# A minibinder at the surface of deoxyhypusine hydroxylase

The starting design is an 86-residue helical minibinder set against deoxyhypusine hydroxylase from Ecdysozoa. Its second and fourth helices meet the target's N-terminal helices and C-terminal tail, while its opening loop and first helix reach across the adjoining surface. All structures here are computer models, and the effects on binding are predicted by scoring them, not measured.

Target sequence: MTFTSEEIDKFGAALNDVKNPLKARFRALFILRNIGCDRSVEWIGECLNDESALLKHELAYCLGQMQNPSAIPTLVKTLEDEKQEPMVRHEAGEALGAIADPSVKPILEKYAKDSCPEVAETCQIALERVEWVEKSGEKTNSPYDSVDPTPSASTSDVKELAATLVDSSKTLFDRYRAMFSLRNLNTDESIKALAQGLYCEDSALFRHEVAYVLGQVQSPVAIQELKDRLLLPSENCMVRHECAEALGAIATEECTNILKEYVNDEERVVRESCEVALDMAEYENSDDLQYAKV

Starting binder: MNILAKPTRPKTRRLIREYREEEDREEKRRILKLIINRVAWRAVLQGEEAKREARRELKREFPEFRDEIDDLLDDAFEEVERLLRS

The two are predicted to dock like this:
């Protein structure tokens, strides 16, 4: 169905209305992302000055997933803004990689040297993705309906993939390829191996990506590992918030109980993630279409 | 960012597995309705070509209920469109 400008503007206004509950703003964002037109891009971009780092991070993620090149100027501005939250800047870099337009290579090269590890690591991976897309002529098919930062690995051997995943002497790009292969295998063995990535201390970006992928799989076998990182006040807030959201995706009673322990966490991004995660868990356990309502 | 803001998440694959493992026809139908609701939600947002493709794929993947799929899918499309426009 084709949406009118008035219909799109209704969702854009709901997203940009700071008086709306955060979960309602996220639902509006989801709708705009799925519409995917230039008007959606404009409304999402207008929201990047919000006070919530979690929302801004999600705005940048959605712009990348839409793969609309009209988002490139907004994402570049966000990546270049050294006063912007690191988690928002990192997501803008990843989003540029998701769009994979060759014109973004110079900016990704520049910020692959950023002083913030999460920004630098993201931009290096995104640059490698752009180069991979140019060489292969294809964008990665994801069984999880996502534009992934890397292709899957060429092997399906779980032991080989597990060894690569936790090997800090390998590039992050290669470790990510192992990560997405373990996700795609989707066996208890492969997901247990994947969850061990949450204990790799060398990169917070890497740990957060493992949590993200575990949320896509929605397997209860990883609940303990996700909890272990969420419960640590000293853990990077990017990792903690992603663990909270992964628990919401798994949506068992145990996950819901864990999330309720952290709804008042000292870190704003963790509190907000628990709020959104509990809302999503309610939807995951329902039989209706109510999530679509703004 | 997390896939939690996306109701068309991989739960559809989980529901398909549950459908295939289920033996009771009425329970299979209940699971199929959940699958159709998630497919319809995404297809409405993506446009008329996506809606036609969803119809073809559902009939191919769920031949046991082929005669019911058009009505179930059309009902889901109408409900999604009503919710988006209300």
């Amino acid at each position: 169905m084709t949406f009118t400008s008035e219909e799109i503007d209704k969702f854009g206004a709901a997203l940009n209305d700071v008086k709306n509950p955060l979960k309602a703003r996220f639902r509006a964002l989801f709708i705009l992302r799925n519409i995917g037109c230039d008007r959606s891009v404009e409304w999402i971009g207008e929201c990047l000055n919000d006070e919530s780092a979690l929302l801004k991070h999600e705005l940048a993620y959605c712009l990348g997933q839409m793969q609309n090149p009209s988002a490139i100027p907004t994402l570049v501005k966000t990546l270049e803004d050294e006063k912007q939250e690191p988690m928002v800047r990192h997501e803008a870099g990843e989003a540029l990689g998701a769009i994979a337009d060759p014109s973004v290579k110079p900016i990704l090269e520049k910020y692959a040297k950023d002083s913030c590890p999460e920004v630098a690591e993201t931009c290096q991976i995104a640059l490698e993705r752009v180069e991979w897309v140019e060489k292969s002529g294809e964008k990665t098919n994801s069984p999880y309906d996502s534009v992934d930062p890397t292709p899957s690995a060429s092997t399906s051997d779980v032991k080989e993939l597990a060894a690569t995943l936790v090997d800090s002497s390998k590039t992050l790009f290669d470790r990510y390829r192992a990560m997405f292969s373990l996700r795609n295998l989707n066996t208890d063995e492969s997901i247990k191996a994947l969850a061990q990535g949450l204990y790799c201390e060398d990169s917070a970006l890497f740990r957060h990506e493992v949590a993200y992928v575990l949320g896509q799989v929605q397997s209860p076998v990883a609940i303990q590992e996700l909890k272990d990182r969420l419960l640590l006040p000293s853990e990077n807030c990017m990792v903690r918030h992603e663990c909270a959201e992964a628990l919401g995706a798994i949506a068992t009673e145990e996950c819901t109980n864990i999330l309720k322990e952290y709804v008042n966490d000292e870190e704003r991004v963790v509190r907000e993630s628990c709020e959104v995660a509990l809302d999503m868990a309610e939807y995951e356990n329902s039989d209706d279409l109510q999530y679509a309502k703004v | 960012m997390n896939i939690l803001a996306k109701p068309t998440r991989p739960k559809t694959r989980r529901l398909i597995r549950e459908y295939r493992e289920e033996e009771d026809r009425e329970e299979k139908r209940r699971i199929l309705k959940l699958i159709i609701n998630r497919v319809a939600w995404r297809a409405v947002l993506q446009g008329e070509e996506a809606k036609r493709e969803a119809r073809r794929e559902l009939k191919r993947e769920f031949p046991e209920f082929r005669d019911e799929i058009d009505d179930l899918l059309d009902d889901a499309f109408e409900e999604v469109e009503r919710l988006l426009r209300s």

On helix 2, binder Trp41 and Leu45 cover a hydrophobic patch formed by target Phe3, Phe30 and Ile31. Binder Arg38 and Arg42 form salt bridges with target Glu284 and Asp145, respectively.

## Helix 2 and the opening loop

The first mutant, Leu4Arg/Leu45Tyr, is predicted to bind far worse than the start. Binder Leu4 has no stable partner, whereas Leu45 nestles against target Phe3, Ile31 and Asn34. The mutant cannot be placed reliably, so its contacts are unknown. Tyrosine may be too bulky for that site, though the arginine could also contribute.

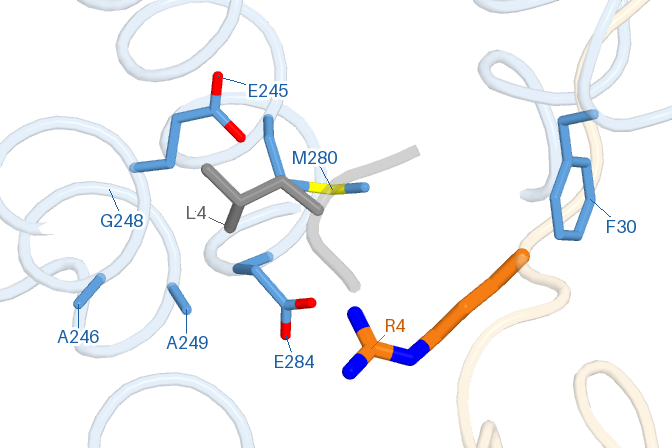
Leu4Arg is overlaid on the earlier pose near target Phe30, Glu245 and Met280, with the old side chain gray, the new one orange and target residues blue. Throughout, dashed lines are the polar contacts of just the one model drawn; the text goes by what most predictions agree on, which may be fewer bonds.

Trp41Leu is predicted to boost binding and becomes the running best. The tryptophan lies against target Phe30, Ile31 and Ala292; leucine exchanges Ile31 for Tyr291 as the binder shifts. Binder Pro7 now meets target Arg33, while the binder's Arg13 backbone and Arg14 gain hydrogen bonds to target Gln218 and Asn285, respectively. A smaller hydrophobic side chain seems to let the rest of the binder settle in.

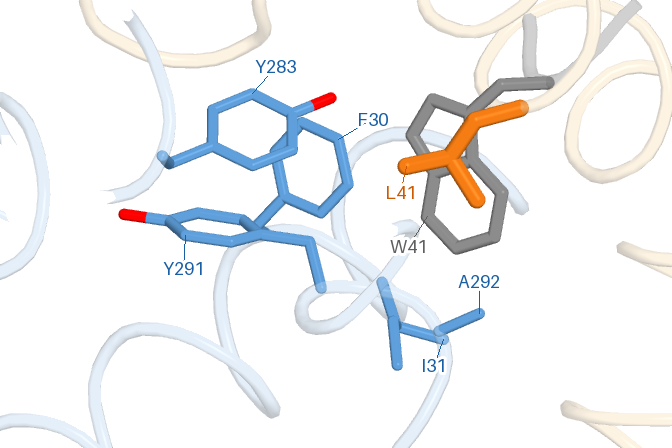
Trp41Leu is shown among target Phe30, Ile31, Tyr291 and Ala292.

Pro7Ala/Arg14Gln is expected to reduce affinity. Binder Pro7 rests on target Phe30, Arg33 and Asn34, and binder Arg14 hydrogen-bonds to target Asn285 and the Glu284 backbone. Neither replacement holds a contact, and the shifted binder also loses hydrogen bonds to target Gln218. Either change could be responsible.

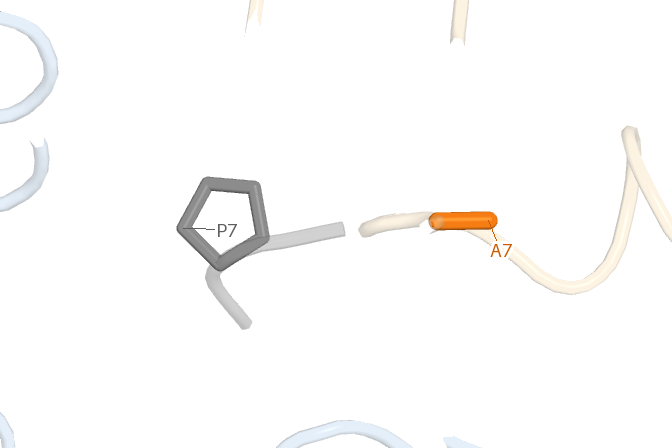
Pro7Ala is shown with the old binder overlaid on the new pose and no target residue close enough to draw.

Arg38His/Arg42Leu is superior by the score, and both changes are carried forward. At binder position 38, histidine hydrogen-bonds to target Tyr283, whose backbone the arginine had engaged, and also reaches target Leu289. Binder Leu42 gives up the salt bridge to target Asp145 and leans on target Asn34. The pose moves, letting binder Lys11 bond to the backbone of target Tyr283 and Ser286. Shorter, less charged side chains may suit this face, but their contributions cannot be separated.

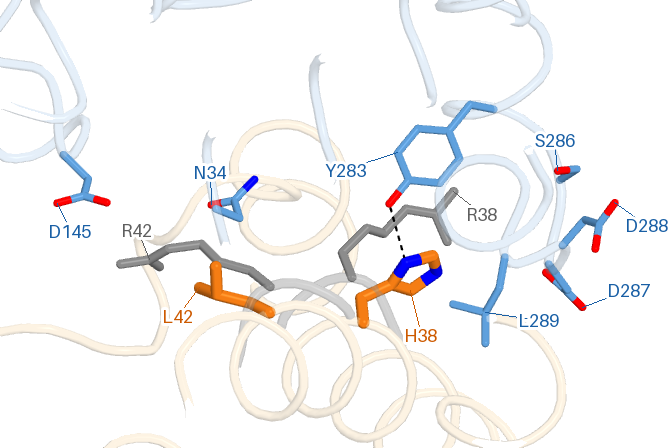
Arg38His/Arg42Leu appears with target Asn34, Asp145, Tyr283 and Leu289.

Arg9Trp/His38Met leaves predicted binding about the same and is not kept. Binder Arg9 only grazes target Asp145, while tryptophan lies against target Tyr144 and bonds to the Pro143 backbone. Binder Met38 stays on target Tyr283 but loses the hydrogen bond and the contact with target Leu289. Gains and losses may cancel.

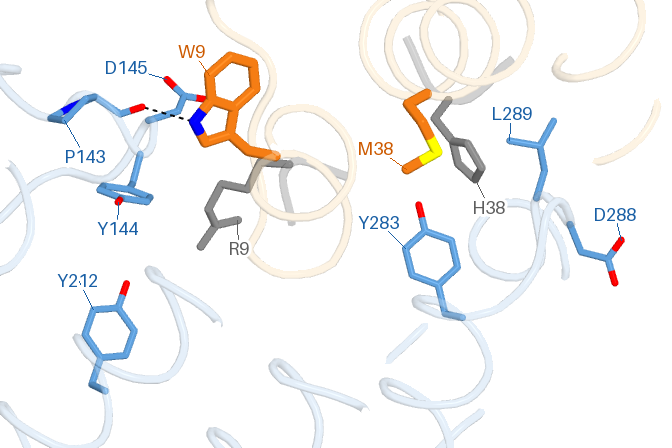
Arg9Trp/His38Met is drawn beside target Pro143, Tyr144, Tyr283 and Leu289.

## The target's N-terminal region and the binder's flanks

Glu48Asp is predicted to be tolerated, without improving on the running best. Binder Glu48, on helix 3, hydrogen-bonds to the backbone of target Met1. The shorter aspartate loses that bond, and binder Val44 also leaves Met1, suggesting that these peripheral contacts matter little.

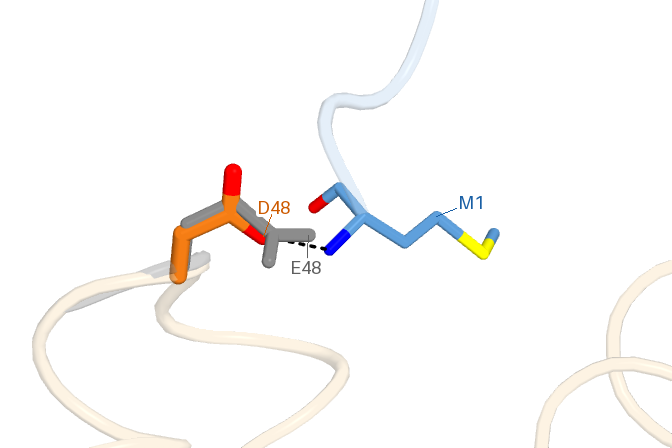
Glu48Asp is shown near target Met1.

With Arg14Lys/Glu48Gln, expected affinity is essentially unchanged. Binder Arg14, on helix 1, now pairs with target Glu284 and bonds to the Ile250 backbone; lysine merely brushes them, as binder Gln48 does target Met1. A new hydrogen bond from binder Gln46 to target Asn34 may compensate. Neither change is retained.

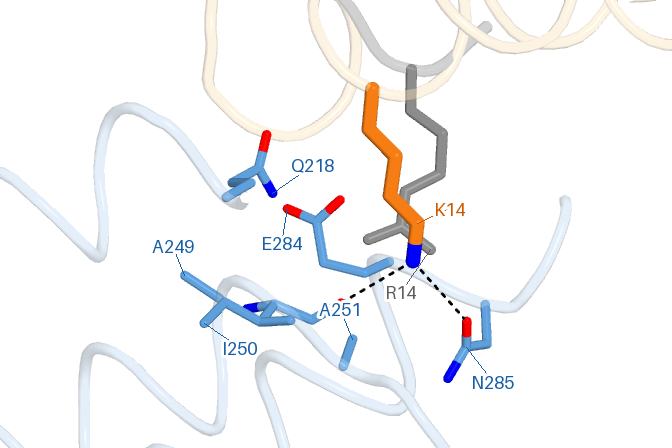
Arg14Lys appears beside target Ile250, Glu284 and Asn285.

Asn37Ile/Leu45Asn is predicted to be severely damaging. In the running best, binder Asn37 touches target Leu289, and binder Leu45 sits among target Phe3, Ile31, Asn34 and Ile35. The mutant's placement is too uncertain to read contacts from. A polar amide in that largely greasy site is a plausible cause, although the accompanying change cannot be excluded.

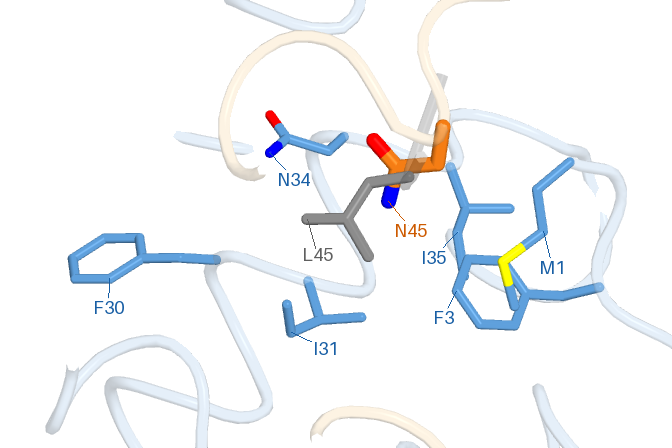
Leu45Asn is shown with target Phe3, Ile31, Asn34 and Ile35.

Lys6Tyr/Thr8Tyr is about level with the running best by the score and is set aside. In the binder's opening loop, position 6 loses target Asp145, while position 8 keeps target Phe30 and adds Tyr283 and Tyr291. Binder Leu41 meanwhile loses target Tyr291, so the new ring may largely redistribute existing packing.

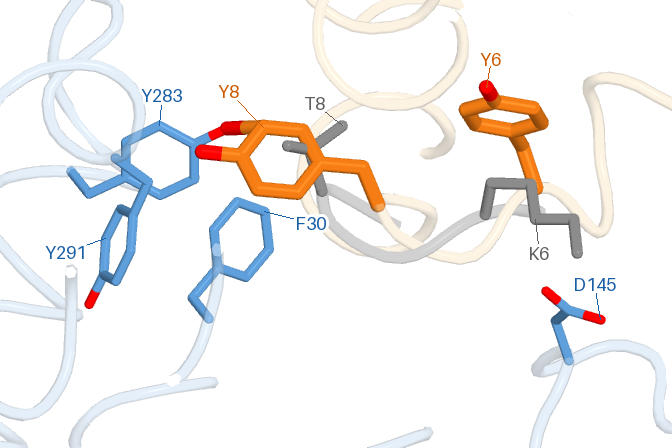
Lys6Tyr/Thr8Tyr is drawn with target Phe30, Asp145, Tyr283 and Tyr291.

Arg14Lys alone is predicted to be neutral, so arginine stays. A hydrogen bond to the target Glu284 backbone replaces the salt bridge and the bond to target Ile250, and binder Gln46 again finds target Asn34. Either positive side chain appears adequate here.

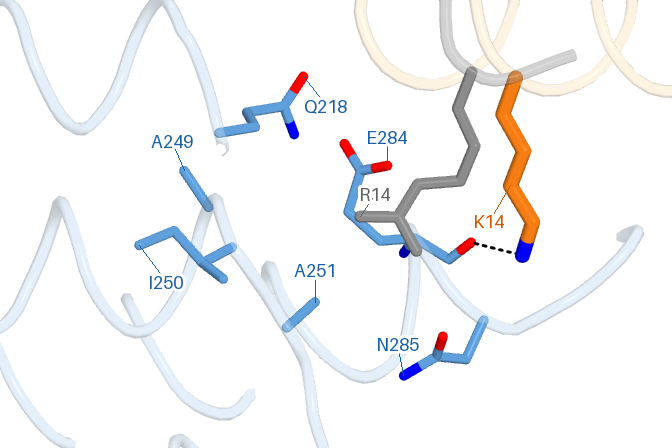
Arg14Lys is shown near target Gln218, Ile250, Glu284 and Asn285.

Leu42Asp/Lys51Glu is predicted to diminish binding. Binder position 42 loses its seat on target Asn34 and only skims target Phe30. Binder Glu51 bonds to the backbone of target Met1, which the lysine hardly reached, but binder Glu48 loses its own bond there. Since that resembles an even exchange, the lost leucine packing is the likelier cause.

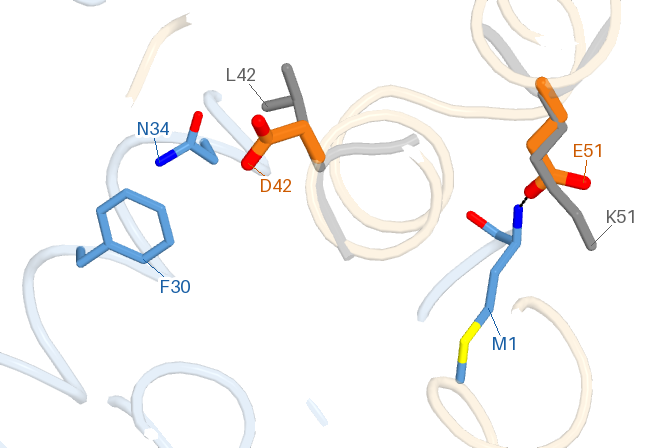
Leu42Asp/Lys51Glu appears with target Met1, Phe30 and Asn34.

Leu45Val/Glu81Val is far inferior by the score. The contacts do not explain this: binder Val45 retains target Phe3, Ile31, Asn34 and Ile35, and binder position 81, on helix 4, still touches target Met1. Short, beta-branched valine may fill the site less well, and it is generally less comfortable in helices, which could matter at both positions.

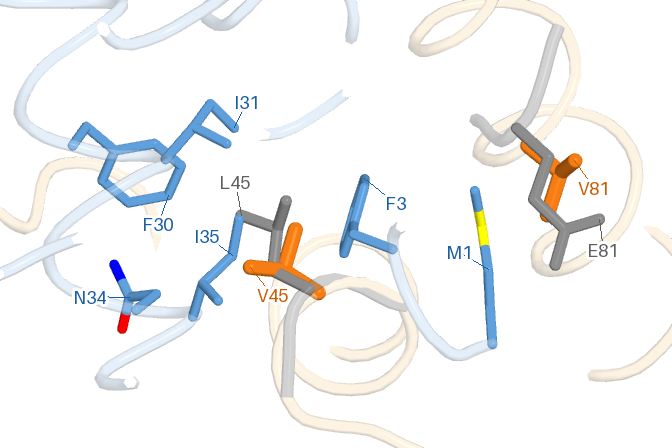
Leu45Val/Glu81Val is shown with target Met1, Phe3, Ile31 and Ile35.

## The opening loop and the surface around target Glu284

Arg9Ile/Lys11Arg is predicted to bind about as well as the running best, which stays in place. Binder position 9 loses only a glancing contact with target Asp145. At binder position 11, arginine hydrogen-bonds to the backbone of target Tyr283 and Ser286 and engages Glu284, much as lysine does.

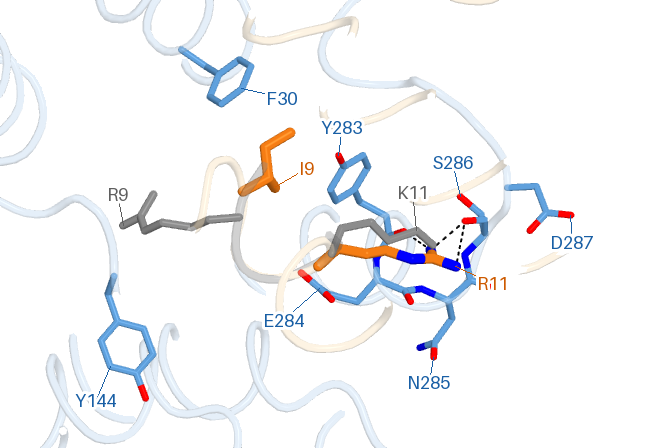
Arg9Ile/Lys11Arg is drawn with target Tyr144, Tyr283, Glu284 and Ser286.

Lys11Gly/Glu48Pro is expected to enhance affinity and becomes the running best. Binder Gly11 keeps only its backbone hydrogen bond to target Glu284, and binder Pro48 lets go of target Met1. As the pose shifts, binder Arg9 settles against target Tyr212 and Ala249 and forms a salt bridge with target Glu242. In exchange, binder Arg30 loses target Asp287, and binder His38 loosens from target Tyr283 and Leu289. Glycine's flexibility may let the loop seat the arginine, though proline could share the credit.

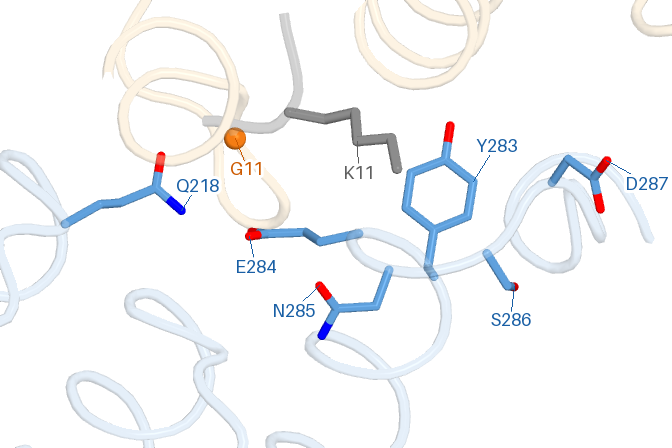
Lys11Gly appears beside target Tyr283, Glu284 and Ser286.

For Gly11Ala/His38Asp, the prediction is sharply diminished binding. Binder Ala11 preserves the backbone bond to target Glu284. Binder Asp38 hydrogen-bonds to target Tyr283, which histidine now scarcely meets, but brings negative charge close to target Glu284. Binder Arg9 also loses target Tyr212, Glu242 and Ala249. Charge repulsion, a less flexible loop or both could be at work.

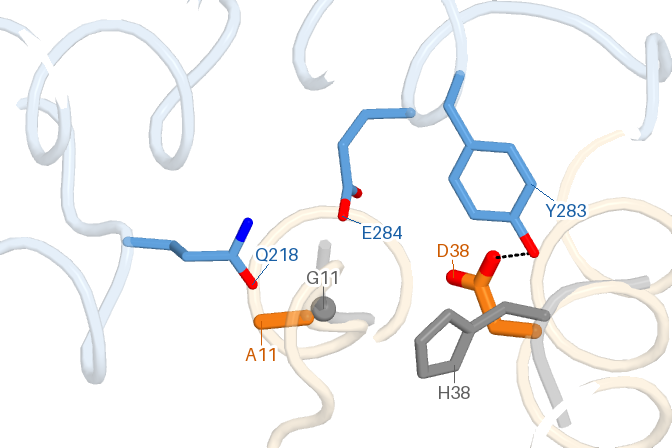
Gly11Ala/His38Asp is shown with target Gln218, Tyr283 and Glu284.

Pro10Phe/Pro48Glu is predicted to bind worse. Binder Pro10 is tucked among target Phe30, Met280, Tyr283, Glu284 and Tyr291, whereas phenylalanine finds no lasting partner. The binder shifts, and its Gly11 loses the bond to target Glu284, although its Glu48 regains the target Met1 backbone. The compact proline probably fits where the larger ring cannot, but that change is not tested alone.

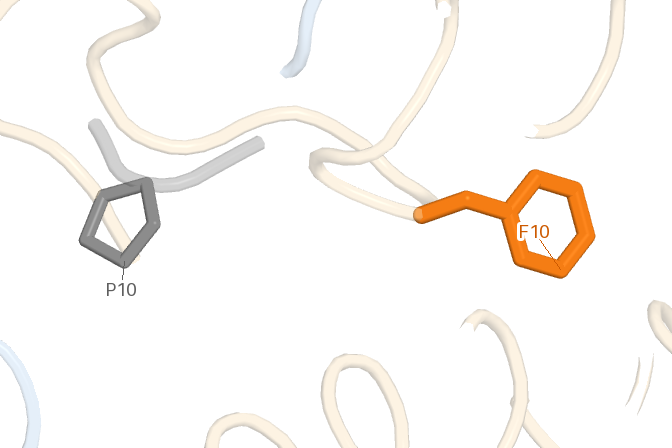
Pro10Phe is shown with the old binder overlaid on the new pose and no target residue within drawing range.

## The whole interface

The best design overall is Lys11Gly/Arg38His/Trp41Leu/Arg42Leu/Glu48Pro. It is predicted to bind far better than the start, and its interface is modelled with confidence.

Final binder: MNILAKPTRPGTRRLIREYREEEDREEKRRILKLIINHVALLAVLQGPEAKREARRELKREFPEFRDEIDDLLDDAFEEVERLLRS

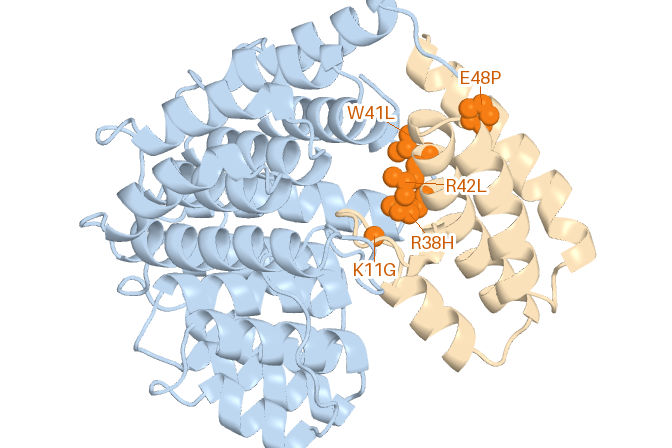
The final complex has the target in pale blue and the binder in pale orange, with side chains that differ from the start as orange spheres.

The predictions favor a leucine-rich face on binder helix 2: Leu41 against target Phe30 and Tyr291, Leu42 against target Asn34, and Leu45 against target Phe3 and Ile31. Leucine over tryptophan at position 41 is the only gain isolated by a single change. Binder Leu83 and Leu84 extend this hydrophobic surface from helix 4, though neither is varied.

In the binder's loop, the favored arrangement has Arg9 reaching target Glu242 and Glu245, compact Pro10 among the target's aromatic rings, and Gly11 bonding through its backbone to target Glu284. Helix 1 adds hydrogen bonds around target Gln218. In the pose where they are compared, arginine and lysine both serve at binder position 14, and the bond from position 48 to target Met1 looks dispensable.

The predictions argue against replacing binder Leu45 with tyrosine, asparagine or valine, putting aspartate at positions 38 or 42, enlarging Pro10 or Gly11, and trimming Pro7 and Arg14 together. Each of these cautions rests on paired changes, with the most consistent evidence pointing to keeping leucine at position 45.